# Editing a nanobody against 5-carboxymethyl-2-hydroxymuconate Delta-isomerase

The target is 5-carboxymethyl-2-hydroxymuconate Delta-isomerase from Pseudomonadota. The site lies mainly on two helices, where hydrophobic side chains sit among amides and acids.

Target sequence: MPHLTLEFSDNILEKENLSVLFQQCHELLAQTLPTQISGCKSRALEYKNFYIGDGGTMNAFVHADLKVLPGRPEDLLINAGENIMEILKSHFTESRSKLQLQITLEISALEKTYFKFAG

Starting nanobody: DVQLVESGGGLVQPGGSLRLSCAASGDITRFLVMGWYRQAPGKQRELVATINRAGTTNYADSVKGRFTISRDNAKNTVYLQMNSLRPEDTAVYYCNAFLVAPLPPAKHYWGQGTLVTVSS

In silico complex, binder last:
Amino acid sequence: MPHLTLEFSDNILEKENLSVLFQQCHELLAQTLPTQISGCKSRALEYKNFYIGDGGTMNAFVHADLKVLPGRPEDLLINAGENIMEILKSHFTESRSKLQLQITLEISALEKTYFKFAG
Amino acid sequence: DVQLVESGGGLVQPGGSLRLSCAASGDITRFLVMGWYRQAPGKQRELVATINRAGTTNYADSVKGRFTISRDNAKNTVYLQMNSLRPEDTAVYYCNAFLVAPLPPAKHYWGQGTLVTVSS
């Protein structure tokens, strides 16, 4: 049950096609992890109020947080992280060229106490 | 558009080896992930092995330790070395490539498949 959260400063340029970014992430997560696309859920948070490093106006961030079911082998998580990082780098090409963009990704396990309903 | 052509399939005895090749008509470094899938009669297509742009590999549990995926960027070719073959490895093997694009849709390219039969 992967949950992907994307957070970014509002000076990021590529905001209109986030569904394309998420679709690509879901396809590769289903390919890399024992999961189905139907179990992948993604959302984005845009921050109007932000301060990065020294406060330079060209500073920008994109942070991805991926939560997966516990017990996944570390080599699968590394593979997933490499694939998602490449998707992020590709999607934010214009922001990478025009801003001082830092892209980060963290992968962690969902809690053991986890509830789901599908109906 | 890129075409993927598999070769190297055939009939082999249990315990034998085969090397599958997937030749691309274009530059394979543009793909984020390439890999091999297989489909046995009456079964769904299943993932066998992948290799990403960084060279990181992933394998289905059923083939770990027996199969090795590799790539040769100069030849635009991905390989699957299959050792210690078993009858349950009998399937049509398909090459797959995943292209990441900034505009939709993300695109999978598929080869036509090559048959591997493992039988006495």

Every structure and outcome here is computed rather than measured. Numbering runs sequentially along each chain, without an antibody scheme. Each variant edits the binder, starting from the current lead, the best design so far.

## 1. Positions 52 and 53

In CDR2, Asn52 hydrogen-bonds to target Asn79, Glu82 and Asn83, and Arg53 forms a salt bridge with target Glu86. Might changing asparagine 52 to tryptophan and arginine 53 to asparagine be expected to weaken binding?

Yes, poorer binding is expected, and the starting design stays. No reliable pose emerges, perhaps because a bulky ring disrupts the hydrogen bonds while the charge pairing also disappears.

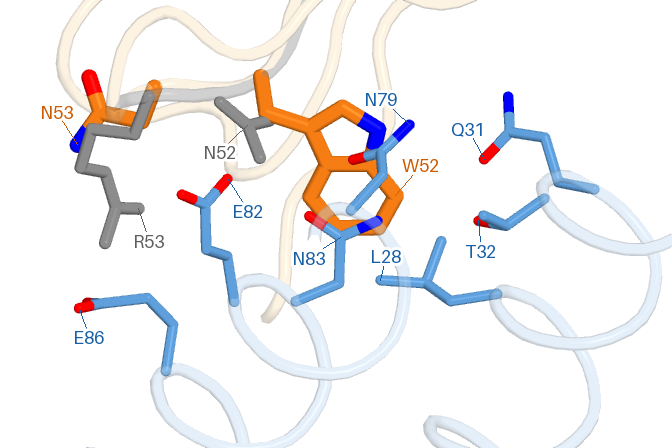
Asparagine 52 to tryptophan and arginine 53 to asparagine are overlaid on the earlier pose, with old side chains gray, new ones orange, and target residues, including Glu82, Asn83 and Glu86, blue. Throughout, dashed lines are the polar contacts of just the one model drawn; the text counts only contacts that most of the models share.

## 2. Positions 33 and 100

Val33 in CDR1 rests against target Leu28, and Val100 in CDR3 against target Ile87. Does changing valine 33 to leucine and valine 100 to glycine make a weaker binder?

Yes, it is predicted to be weaker. Its placement is uncertain, but glycine may leave a hydrophobic gap, and leucine may crowd its neighbors.

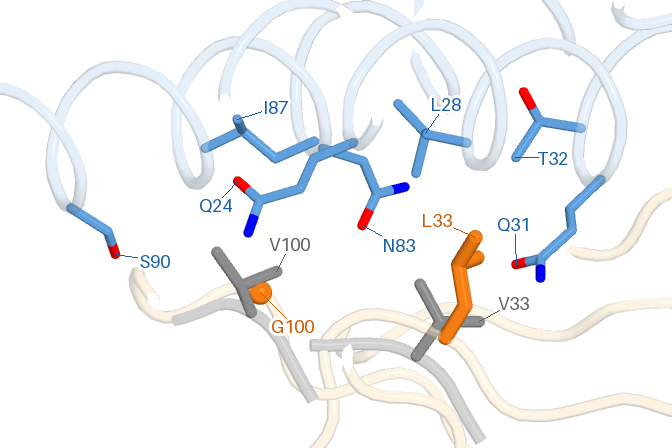
Valine 33 to leucine and valine 100 to glycine appear with target Leu28 and Ile87.

## 3. Positions 58 and 101

Asn58 in CDR2 grazes target Gln31, Thr32, Leu76 and Asn79, while the backbone of Ala101 in CDR3 hydrogen-bonds to target Gln24. Imagine changing asparagine 58 to isoleucine and alanine 101 to tryptophan. How would affinity compare?

Predicted affinity is lower than the current lead's. The new contacts are unresolved, though tryptophan's bulk could displace the backbone bond.

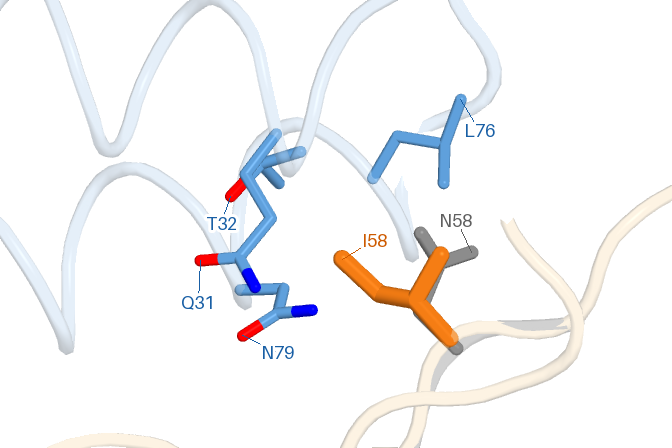
Asparagine 58 to isoleucine is overlaid on the earlier pose with target Thr32 and Leu76.

## 4. Position 56

Thr56 in CDR2 lies against target Asn79 and hydrogen-bonds to target Glu82. Does threonine 56 to isoleucine leave binding intact?

No, it impairs predicted binding, and no dependable pose results. Isoleucine keeps the branching but lacks the hydroxyl, suggesting that the hydrogen bond matters.

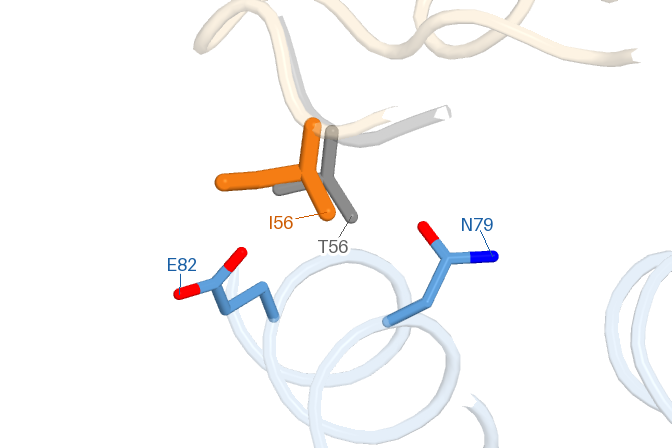
Threonine 56 to isoleucine appears with target Asn79 and Glu82.

## 5. Positions 99 and 103

In CDR3, Leu99 makes no consistent target contact, and Leu103 only brushes target Asn17 and Val20. Is a variant with leucine 99 to tyrosine and leucine 103 to lysine a stronger binder?

No, it is predicted to be about equivalent and is not kept. Tyr99 still lacks a steady partner and Lys103 brushes the same residues, which probably explains the tolerance.

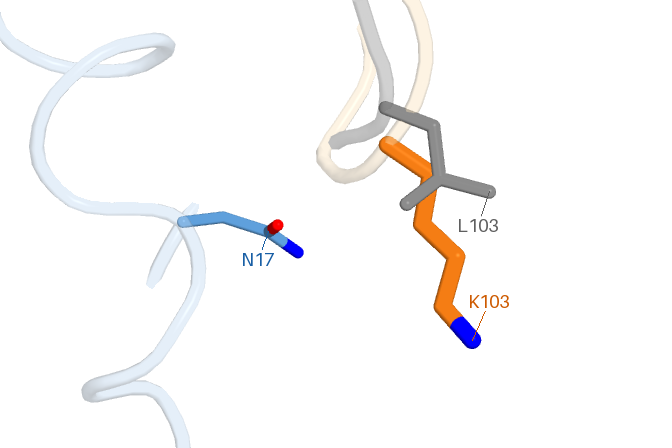
Leucine 103 to lysine appears with target Asn17.

## 6. Position 33

The binder's Val33 touches target Leu28. Is this a worse binder after valine 33 to lysine?

Yes, it is expected to bind far worse. No convincing pose is found, plausibly because a long, charged side chain is costly to bury against leucine.

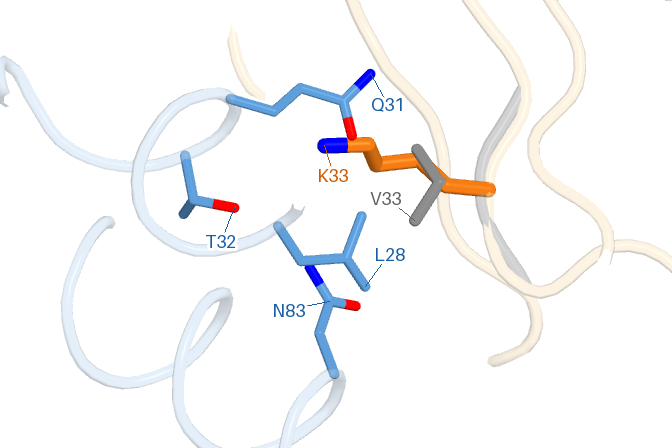
Valine 33 to lysine is overlaid on the earlier pose with target Leu28.

## 7. Positions 56 and 58

The binder's Thr56 hydrogen-bonds to target Glu82, while its Asn58 makes only glancing contact. Might a variant with threonine 56 to alanine and asparagine 58 to glutamine bind more poorly?

Yes, poorer binding is expected. The pose is uncertain, but losing the hydroxyl could again be responsible, with glutamine's share unknown.

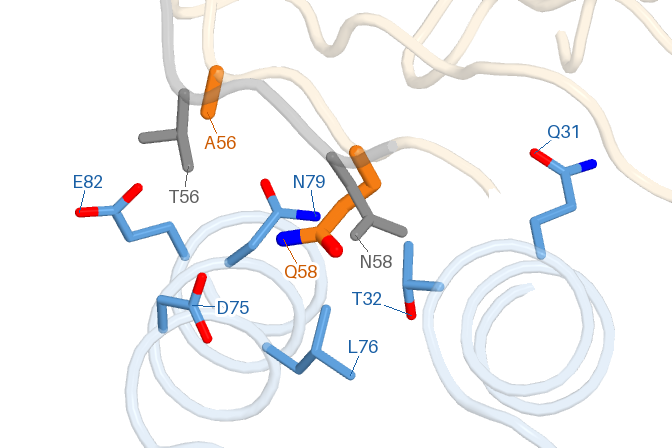
Threonine 56 to alanine and asparagine 58 to glutamine appear with target Asn79 and Glu82.

## 8. Positions 101 and 103

In CDR3, Ala101 bonds through its backbone to target Gln24, and Leu103 skims target Asn17 and Val20. Does changing alanine 101 to asparagine and leucine 103 to phenylalanine weaken the binder?

Yes, predicted binding is weaker. Without a trustworthy pose, the contacts do not explain why.

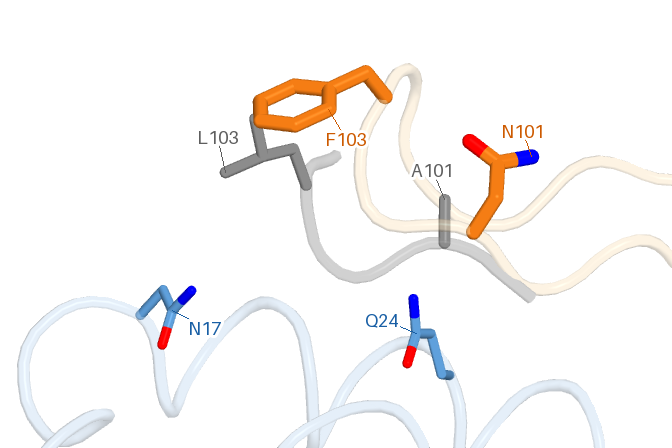
Alanine 101 to asparagine and leucine 103 to phenylalanine appear with target Asn17 and Gln24.

## 9. Positions 100 and 101

The binder's Val100 meets target Ile87, and its Ala101 bonds to target Gln24. Imagine changing only valine 100 to isoleucine and alanine 101 to proline. How would affinity compare?

Computed affinity is lower than the current lead's. The new contacts cannot be trusted, but added bulk beside a rigid proline may strain this version of the loop.

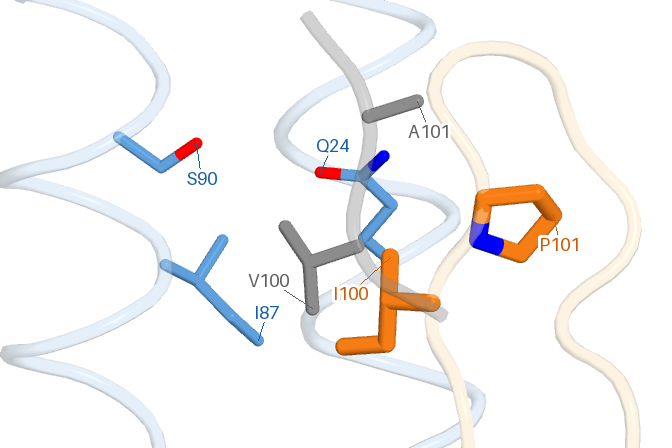
Valine 100 to isoleucine and alanine 101 to proline appear with target Gln24 and Ile87.

## 10. Positions 53 and 99

The binder's Arg53 pairs with target Glu86, while its Leu99 has no regular target partner. Do arginine 53 to threonine and leucine 99 to isoleucine leave binding intact?

No, modelled binding is impaired, and the pose is unsettled. The lost salt bridge is the likelier cause, since position 99 tolerates tyrosine in variant 5.

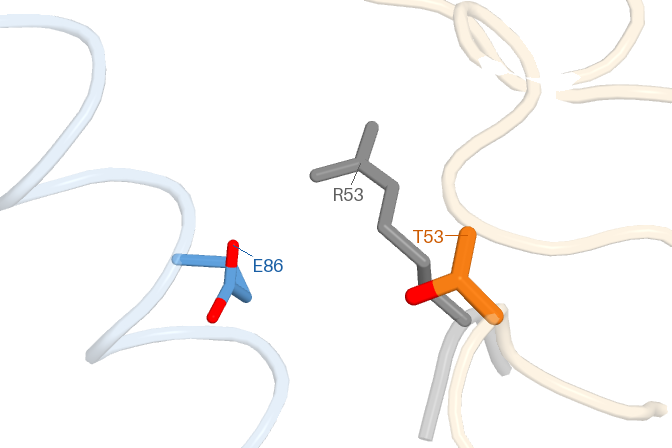
Arginine 53 to threonine is overlaid on the earlier pose with target Glu86.

## 11. Position 98

Phe98 in CDR3 lies against target Glu27 and Leu28. Is the phenylalanine 98 to serine variant a stronger binder?

No, it is predicted to be far weaker, with no reliable placement. Small, polar serine probably cannot replace the ring's broad hydrophobic contact.

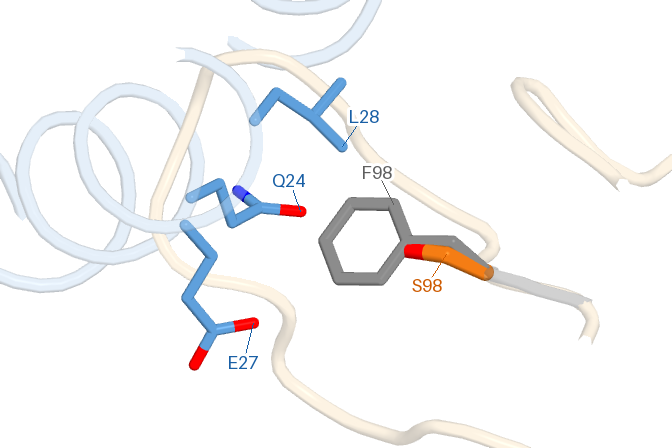
Phenylalanine 98 to serine is overlaid on the earlier pose with target Glu27 and Leu28.

## 12. Positions 56 and 98

The binder's Thr56 contacts target Asn79 and Glu82, and its Phe98 covers target Glu27 and Leu28. Is binding worse after threonine 56 to asparagine and phenylalanine 98 to leucine?

Yes, it is expected to be worse. The pose is unclear, but polarity at 56 and hydrophobicity at 98 may not suffice without the original shapes.

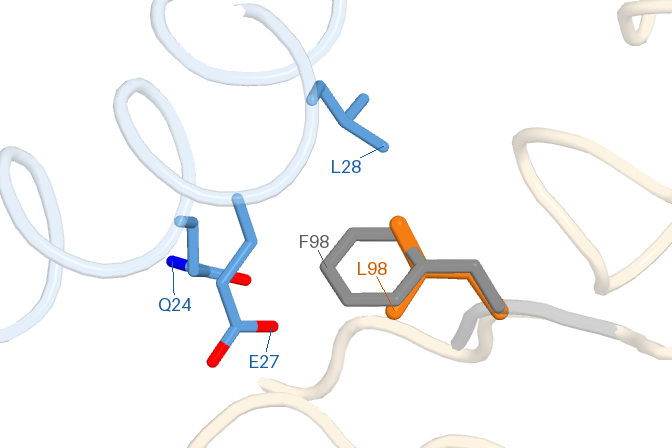
Phenylalanine 98 to leucine is overlaid on the earlier pose with target Glu27 and Leu28.

## 13. Positions 100 and 102

In CDR3, Val100 touches target Ile87, and Pro102 grazes target Val20 and Ser90. Might a variant with valine 100 to isoleucine and proline 102 to asparagine bind more poorly?

No, it is predicted to bind better and becomes the current lead. Ile100 reaches target Glu86, Ile87 and Ser90, while Asn102 only brushes target Asn17 and Val20. Broader packing may help, but isoleucine also appears in variant 9, so a loop freed of proline may matter too.

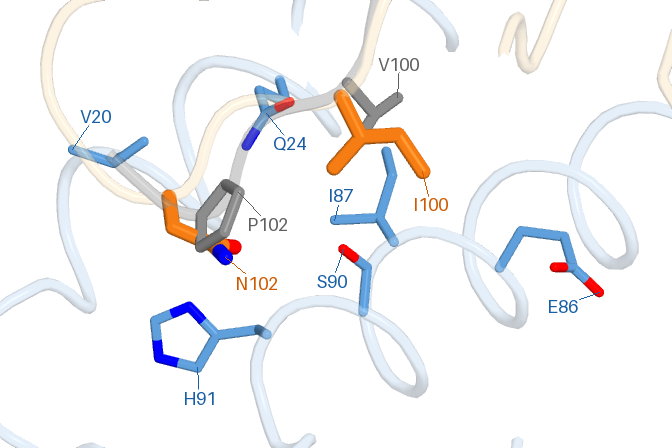
Valine 100 to isoleucine and proline 102 to asparagine appear with target Val20, Ile87 and Ser90.

## 14. Positions 50 and 100

Thr50 in CDR2 rests on target Gln31, and Ile100 on target Glu86, Ile87 and Ser90. Does changing threonine 50 to valine and isoleucine 100 to phenylalanine weaken the binder?

Yes, predicted binding is much weaker, with no credible pose. The ring may be too large, and valine removes a hydroxyl beside a polar partner.

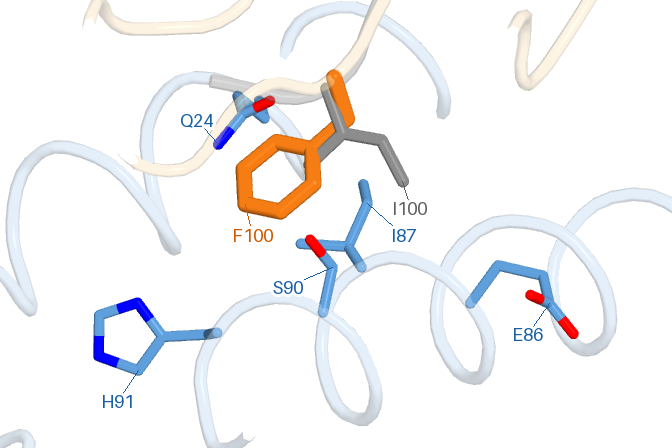
Isoleucine 100 to phenylalanine is overlaid on the earlier pose with target Ile87 and Ser90.

## 15. Positions 100 and 103

The binder's Ile100 covers the patch around target Ile87, and its Leu103 skims target Val20. Imagine changing isoleucine 100 to threonine and leucine 103 to methionine. How would affinity compare?

Predicted affinity is far lower, and the contacts are unresolved. Position 103 tolerates lysine in variant 5, so the smaller, polar threonine is the likelier cause.

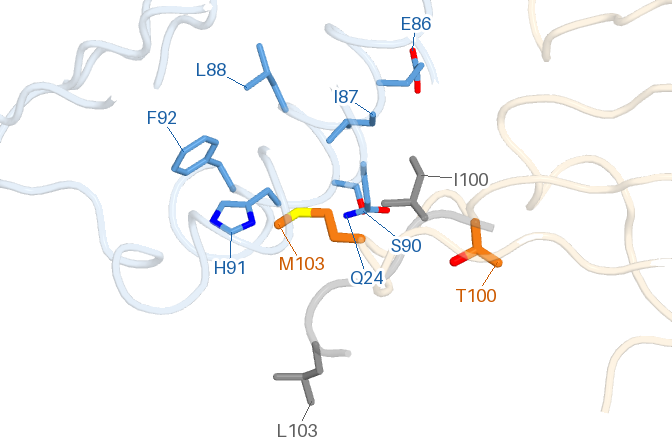
Isoleucine 100 to threonine and leucine 103 to methionine are overlaid on the earlier pose with target Ile87, Ser90 and His91.

## 16. Position 54

Ala54 in CDR2 scarcely reaches target Glu82. Does alanine 54 to leucine leave binding intact?

Yes, it improves predicted binding and is carried forward. Leu54 settles against target Glu82, and the binder's Phe98 regains contact with target Glu27. The longer side chain probably covers the nonpolar stem of the glutamate at 82.

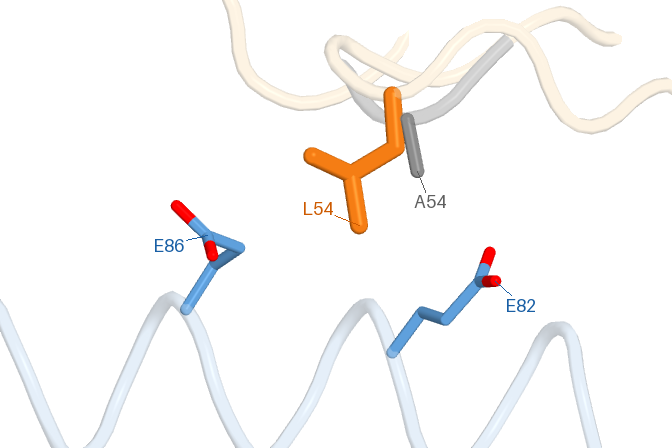
Alanine 54 to leucine appears with target Glu82 and Glu86.

## 17. Positions 101 and 104

In CDR3, the Ala101 backbone bonds to target Gln24, and Pro104 lightly touches target Val20. Is a variant with alanine 101 to proline and proline 104 to glutamate a stronger binder?

Yes, it is predicted to be stronger, and both edits are kept. Pro101 retains the backbone bond to target Gln24, and Glu104 adds another. The binder's Leu103 now meets target Asn17, and its Ala106 meets target Glu27. Meanwhile, its Leu32 and Val33 lose their packing against target Leu28, as does its Phe98 against target Gln24.

Because the new bond uses the backbone, loop shape may matter more than charge. Ile100 and Pro101 fare worse together in variant 9, where prolines remain at 102 and 104, suggesting that context matters.

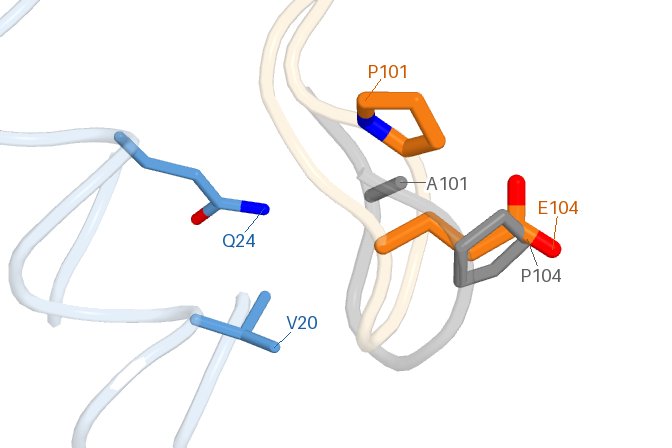
Alanine 101 to proline and proline 104 to glutamate appear with target Val20 and Gln24.

## 18. Position 32

Leu32 in CDR1 nestles against target Asn83, Glu86 and Ile87. Is this a worse binder after leucine 32 to tyrosine?

Yes, it is expected to bind far worse, so leucine stays. No dependable pose emerges, perhaps because the rigid ring cannot fit against the helix.

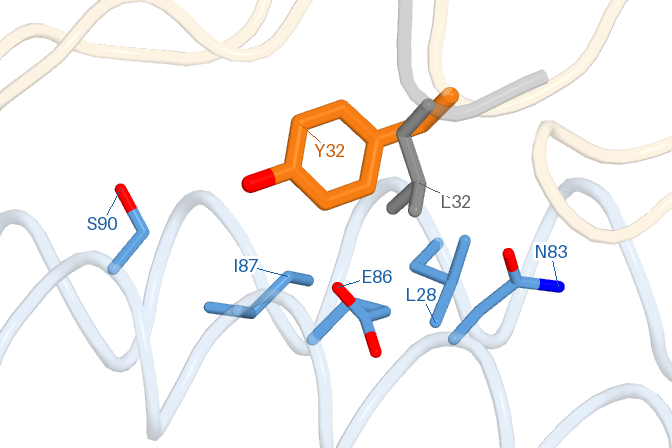
Leucine 32 to tyrosine appears with target Asn83, Glu86 and Ile87.

## Which design is best overall?

Variant 17 has a confidently modelled interface and is predicted to bind far better than the start. It carries alanine 54 to leucine, valine 100 to isoleucine, alanine 101 to proline, proline 102 to asparagine and proline 104 to glutamate.

Final sequence: DVQLVESGGGLVQPGGSLRLSCAASGDITRFLVMGWYRQAPGKQRELVATINRLGTTNYADSVKGRFTISRDNAKNTVYLQMNSLRPEDTAVYYCNAFLIPNLEPAKHYWGQGTLVTVSS

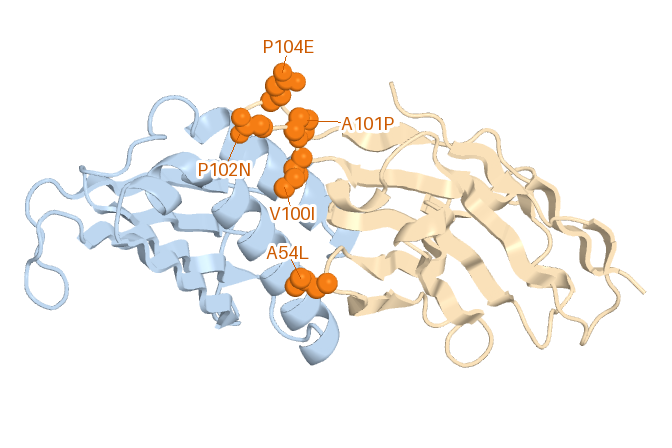
The final complex shows the target in pale blue and the binder in pale orange, with changed side chains as orange spheres.

## What does this target want from a binder?

The predictions favor closely fitted hydrophobic side chains: the binder's Leu32 and Ile100 against target Ile87, Phe98 against target Glu27 and Leu28, and Leu54 against target Glu82.

Around these, they favor polar partners. The binder's Asn52 amide and Thr56 hydroxyl suit target Glu82, its positive Arg53 pairs with target Glu86, and its Tyr37 and Asn96 hydrogen-bond to target Gln31. CDR3 offers its backbone to target Gln24 at positions 101 and 104, and to target Gln23 at 106.

The predictions argue against tyrosine at binder position 32, lysine at 33, isoleucine at 56 and serine at 98. Paired edits also suggest, less certainly, keeping arginine at 53 and avoiding tiny, polar or aromatic residues at 100. Proline edits in CDR3 are best judged together with their neighbors.